Q: What is the target?

A: It is a JAB domain-containing protein from Archaea. The site spans a helix and neighboring strands and loops.

Q: Here is the target sequence: MARRKNVSGIARDALAFILEASRSTHPHEFAGLLRSDGRLISEVVLVPGTTSDEGSARMLLDMMPLDMSIVGSVHSHPVRDLRFSEADIDMFGAKGYYNIIVAYPYTDKDWVCYSPDGEKVSLPVVEADQ

And here is the starting minibinder, 69 residues long: SLSIKEELELMQEEFEAFMERVKDLPPERQQKIRELFELMMKRRERRLKRERREAAAAGGGGEEEDDDN

Backbone model:
């Protein structure tokens, strides 16, 4: 874990992108890695190349390389359920401390962040200054 | 380790690959996704440039050798 890069929140536009991308791929799973700018989760590294219904985006995410700016992962549930599965928690921690689930219908309230232990993590949404 | 240009190019490449997955959506939905991505790209570019300016200012003001931060 990159303790020196503990984040204080998630950028509003990064969260908006996650929710819109998840909505756009629904009912197929969206997945990505969370990148930090040192203070905020500020961008999503996208899972490239899923063009079929076979295999989950989470399996492709597991194969993606990490770098030092990656602080976690995100994936979507195509049902109204923010709870993690056993498969989800097995993936938590492998990509970093912050693990976001978003769920149908993907509104600004339909997301949660989990620690690798499955505990909910408070992650304030921070407006990008214009 | 990557240059600013290289980092932004990688982000763009990943995004274009994602857009293939949603190419059948109405153009206005694709545009909304593109606008959100551009906000993230612009923020990352500004941050990377600011970090370069801050590193240069620290080096000009009394760099101790190899910048430790």
């Amino acid at each position: 874990m990159a303790r020196r890069k503990n984040v204080s929140g998630i950028a509003r536009d990064a969260l908006a992108f996650i929710l819109e991308a998840s909505r756009s791929t629904h009912p197929h799973e969206f997945a990505g890695l969370l990148r930090s700018d040192g203070r905020l989760i500020s961008e999503v590294v996208l899972v490239p190349g899923t063009t079929s219904d076979e295999g989950s985006a989470r399996m492709l995410l597991d194969m993606m390389p990490l770098d030092m700016s990656i602080v976690g992962s995100v994936h979507s549930h195509p049902v109204r359920d923010l709870r993690f599965s056993e498969a989800d928690i097995d993936m938590f921690g492998a990509k970093g401390y912050y693990n976001i689930i978003v769920a149908y219908p993907y509104t600004d309230k339909d997301w949660v962040c989990y620690s690798p232990d499955g505990e909910k993590v408070s992650l304030p949404v921070v407006e990008a200054d214009q | 380790s990557l240059s600013i240009k290289e980092e932004l190019e990688l982000m763009q490449e990943e995004f274009e690959a994602f857009m293939e997955r949603v190419k059948d959506l109405p153009p206005e939905r694709q545009q909304k996704i593109r606008e959100l991505f551009e906000l993230m790209m612009k923020r990352r570019e500004r941050r990377l440039k600011r970090e370069r300016r801050e590193a240069a200012a620290a080096g000009g003001g009394g760099e101790e050798e190899d910048d430790d931060n």

How are replacements judged?

A: Structures and outcomes alike come from prediction, with nothing measured in a laboratory. Each variant is compared with the parent sequence, the best design up to that point.

Q: In the binder, F18 on helix 1 rests against target A21 and T25, and I33 on helix 2 against target F17. What does F18W+I33W do?

A: It is strongly disfavored by the calculation, and no reliable binding arrangement emerges. The tryptophans may crowd the target helix, though neither can be blamed alone.

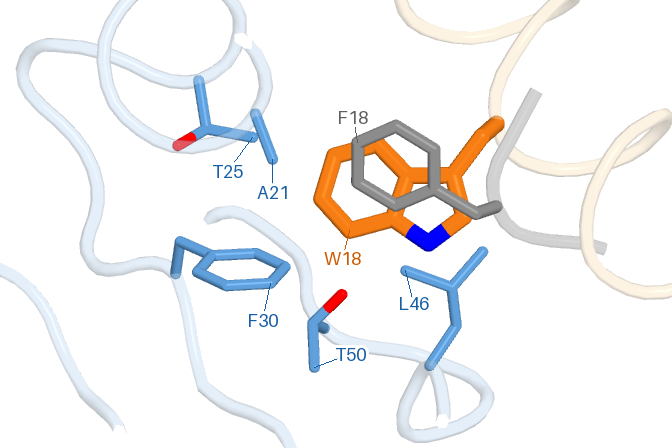
F18W near target A21, T25, F30 and L46, with the old side chain gray, the new one orange and target residues blue. Each close-up shows one of several predicted models, with close polar atoms joined by dashes; some don't hold up in repeat predictions, and the text doesn't count them.

Q: Binder F37, on helix 2, only grazes target F17. What about F37V?

A: Predicted affinity is essentially unchanged, so the parent sequence stays. Valine sits against F17, suggesting that a ring is unnecessary here.

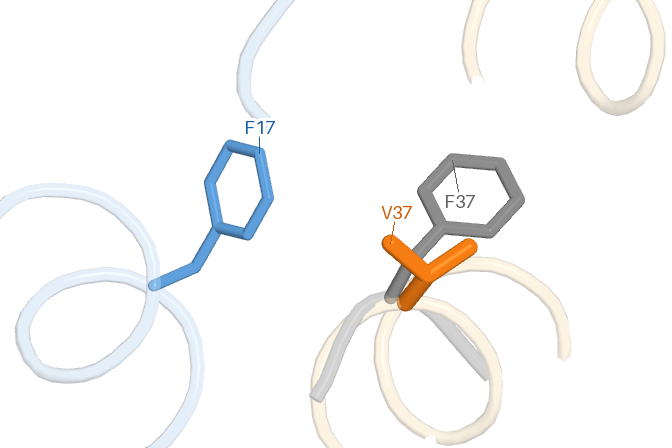
F37V beside target F17.

Q: On helix 2, L36 touches target A16, F17 and E20, while M40 touches F17 and E43. How does L36W+M40Y fare?

A: It is a much poorer predicted binder and cannot be placed with confidence. One or both rings may be too bulky around target F17.

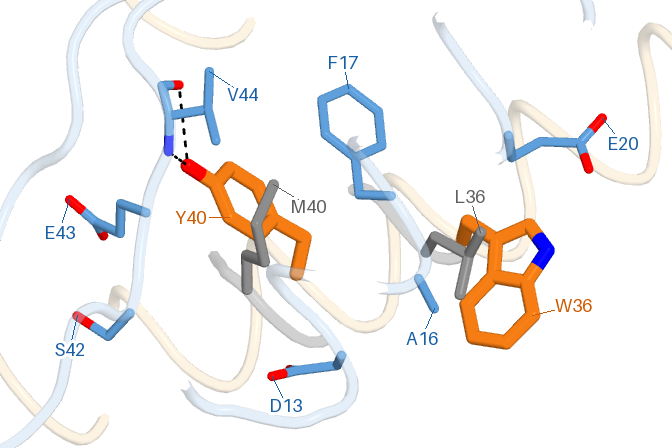
L36W+M40Y with target A16, F17, E20 and E43.

Q: And F18Q+I33V, at the positions meeting target A21, T25 and F17?

A: Predicted affinity decreases sharply, leaving no dependable model of the complex. Both replacements remove nonpolar surface, a plausible cause, but their effects are not separated.

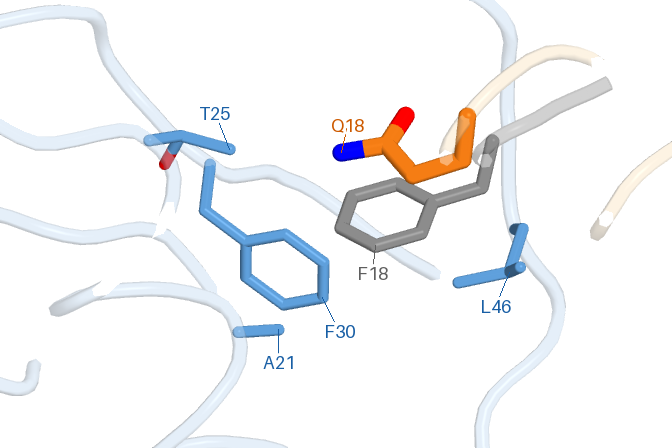
F18Q near target A21, T25, F30 and L46.

Q: What happens with M40H, replacing the methionine against target F17 and E43?

A: It is expected to reduce affinity. Histidine touches both residues, but binder I33 loses contact with F17. A polar ring probably suits this hydrophobic patch less well.

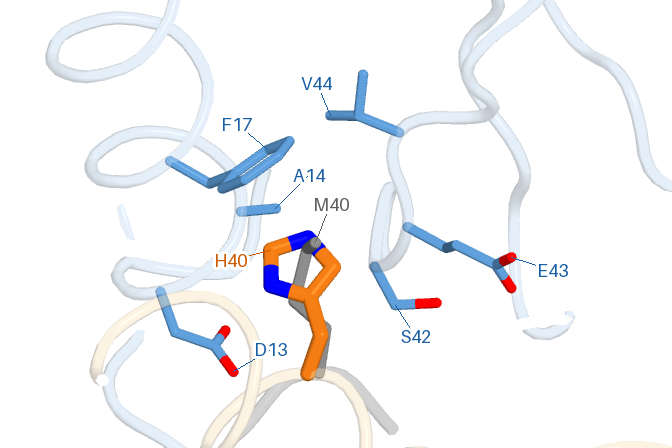
M40H among target A14, F17, E43 and V44.

Q: M11, on helix 1, has no lasting target contact, while F18 meets target A21 and T25. What about M11N+F18N?

A: The calculation strongly disfavors it, and its placement is uncertain. Losing F18 is the likelier cause, given the other variants there, although each includes another replacement.

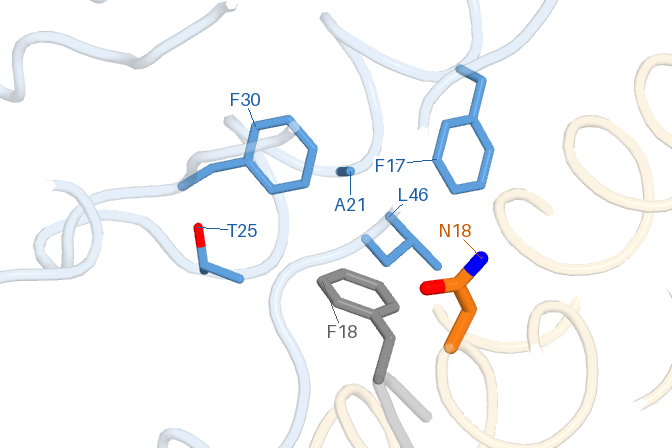
F18N laid onto the parent sequence's pose, near target F17, A21, T25 and F30.

Q: I33 leans on target F17. What does I33F do?

A: Predicted affinity decreases. The ring reaches target E20, A21 and S24 as well as F17, but binder F18 loses target T25. The extra bulk may disturb neighboring packing, so a wider reach need not help.

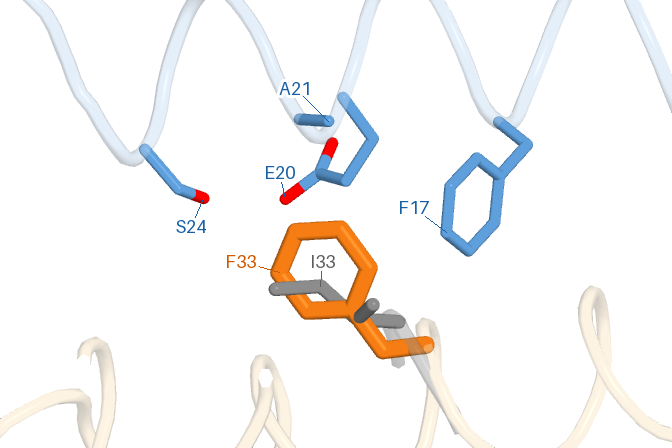
I33F with target F17, E20, A21 and S24.

Q: And M40W, where methionine meets target F17 and E43?

A: This variant is a far poorer predicted binder, with no trustworthy bound structure. Tryptophan's fused rings probably exceed the available space.

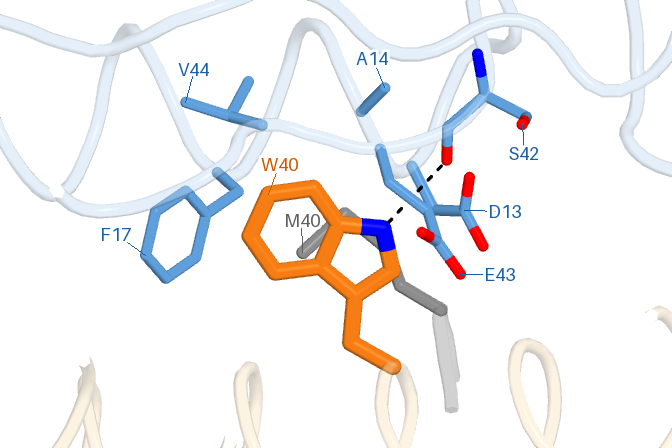
M40W near target A14, F17, E43 and V44.

Q: Binder E14, on helix 1, just brushes target L46. What comes of E14R?

A: Predicted affinity increases greatly, and this becomes the parent sequence. Arginine lies against target V45, L46 and M64, despite the like charge of target R35 nearby. Binder R29 also gains a hydrogen bond to target S24. Arginine's long hydrocarbon stem may suit this nonpolar patch better than glutamate does.

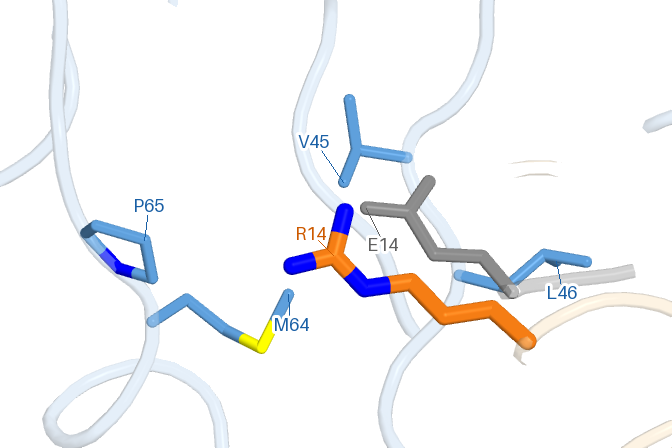
E14R beside target V45, L46, M64 and P65.

Q: R44, on helix 2, forms a salt bridge with target E43 but also presses against positively charged target R35. How does R44S fare?

A: It is favored by the calculation and carried forward. Serine hydrogen-bonds to E43, plausibly keeping a polar link while easing repulsion. Binder M40 gains target V44, and binder R47 now meets R35. Binder M11, R14 and R29 lose their respective interactions with target E43, V45 and S24, the last being the hydrogen bond.

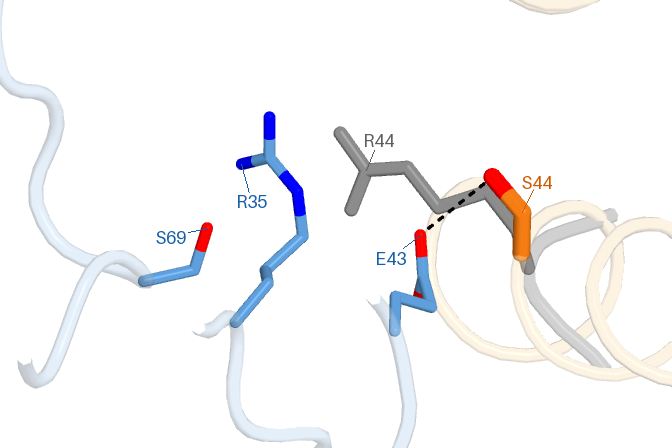
R44S with target R35, E43 and S69.

Q: K5, on helix 1, makes no consistent contact with the target. What about K5R?

A: Predicted affinity holds about level, and lysine stays. Arginine also lacks a steady partner. Binder R21 gains packing and a hydrogen bond with target T51, without evident benefit.

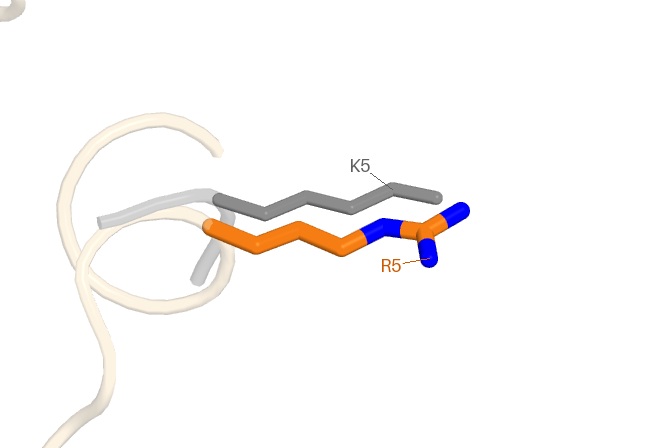
K5R, with no target residue close enough to draw.

Q: R47, on helix 2, lies against the like-charged target R35 and forms a salt bridge with target E43. What does R47Y do?

A: It is expected to reduce affinity. Tyrosine touches target D37 and S69 instead, while binder M11 gains target E43 and M40 gains target A14. Losing the salt bridge may outweigh any relief from repulsion.

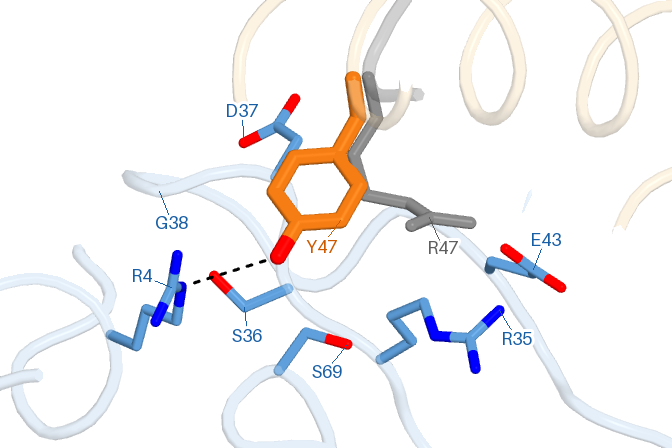
R47Y near target R35, D37, E43 and S69.

Q: L25, in the loop between the binder's helices, touches target S24, and M40 touches target F17, E43 and V44. What about L25A+M40F?

A: It is a better predicted binder and becomes the parent sequence. Alanine still meets S24, and phenylalanine adds target A14 to methionine's partners. Binder V22 gains packing with target T25, and R29 with target E20 and R23. Binder L36 loses packing with E20, R43 with target S42, and R47 gives up its salt bridge.

A single nonpolar ring may fit where histidine is too polar and tryptophan too large, but L25A could share the credit.

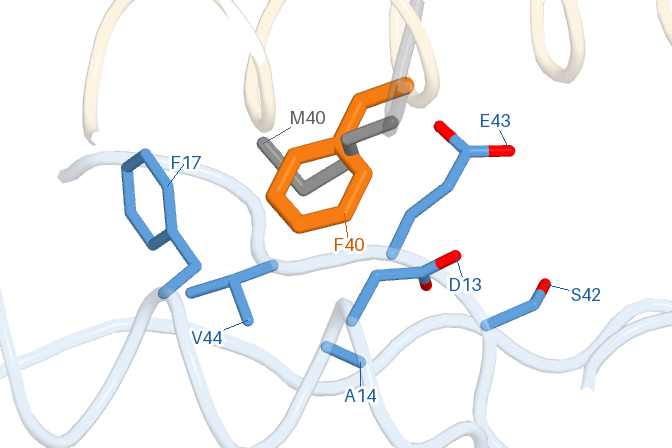
M40F among target A14, F17, E43 and V44.

Q: R29, on helix 2, touches target E20, R23 and S24, with a salt bridge to E20. How does R29Q compare?

A: The calculation has no clear preference, so arginine remains. Glutamine hydrogen-bonds to S24, perhaps offsetting the lost salt bridge. Binder F15 loses target F17, and R21 loses its hydrogen bond to the backbone of target E29.

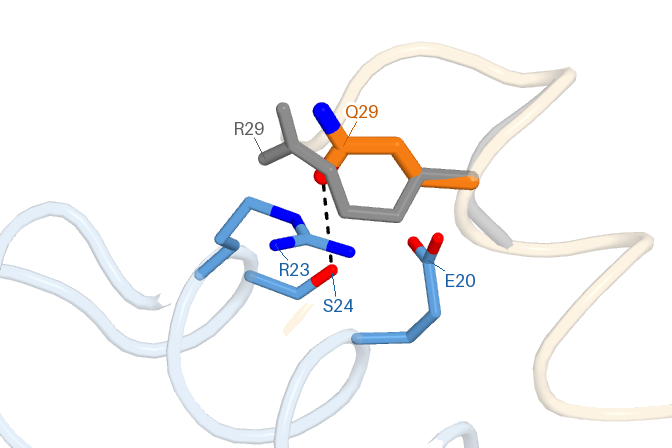
R29Q beside target E20, R23 and S24.

Q: In this parent sequence, R14 only skims target L46, P48 and M64. What does R14L do?

A: Expected affinity is much the same, and R14 is kept. Leucine rests on P48, and binder F37 gains target L46, while F15 loses target F17 and R21 its bond to the target E29 backbone. The earlier gain from E14R may therefore owe more to removing glutamate or adding nonpolar surface than to positive charge.

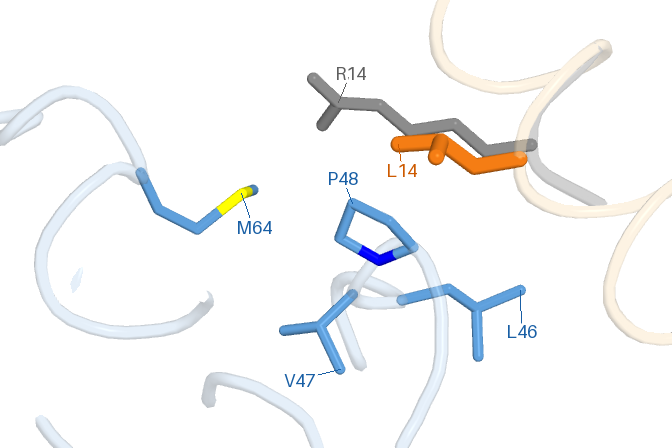
R14L near target L46, V47, P48 and M64.

Q: V22, on helix 1, meets target S24 and T25, while E63 in the binder's tail has no regular partner. And V22I+E63P?

A: Predicted affinity hardly moves, and neither replacement is kept. Isoleucine has the same partners, proline makes no steady contact, and binder R14 settles against target M64. The extra carbon at position 22 appears tolerated.

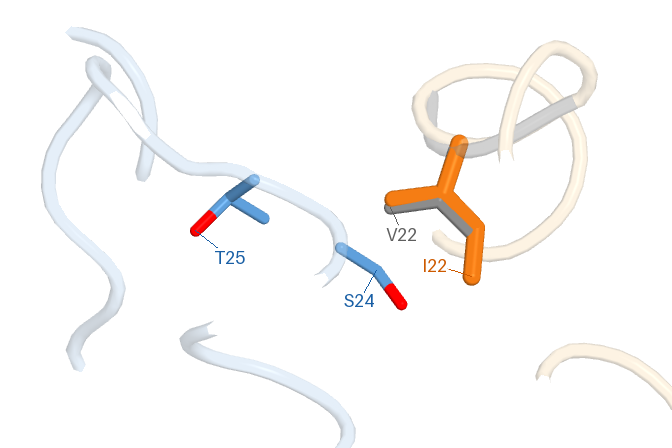
V22I with target S24 and T25.

Q: Which design comes out best overall?

A: The one carrying E14R+L25A+M40F+R44S. It is a far better predicted binder than the start, with a confidently modelled interface.

Its sequence is: SLSIKEELELMQERFEAFMERVKDAPPERQQKIRELFELFMKRSERRLKRERREAAAAGGGGEEEDDDN

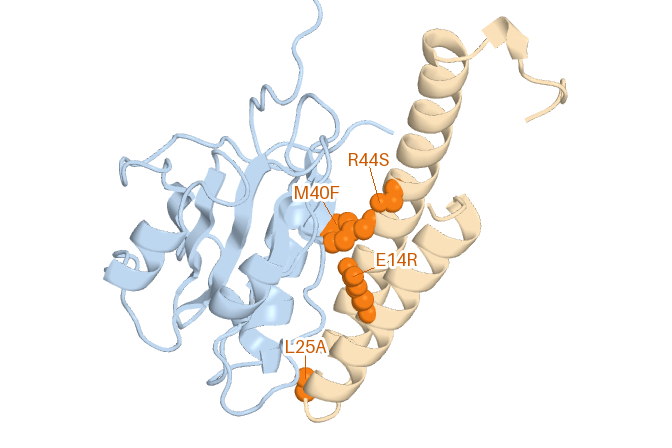
The whole final complex, with the target pale blue, the binder pale orange and side chains that differ from the start as orange spheres.

Q: What does this target want from a binder?

A: The predictions favor a hydrophobic face around target F17, supplied by binder F15, I33, L36, F37 and F40, with F18 covering target A21, T25, F30 and L46. They support keeping phenylalanine at 18 and isoleucine at 33, and favor phenylalanine at 40 together with alanine at 25. Position 37 tolerates valine, and position 14 does about equally well with arginine or leucine.

Around that face, the favored design uses polar side chains. Binder R43 forms a salt bridge with target D13, R21 hydrogen-bonds to the target backbone, and R29 pairs with target E20, though glutamine also serves there. Near target R35 and E43, the predictions prefer a small hydrogen-bonding serine at 44 and arginine over tyrosine at 47.

They disfavor glutamate at 14, phenylalanine at 33, and histidine or tryptophan at 40, along with L36W+M40Y and the paired replacements that make position 18 polar or bulkier.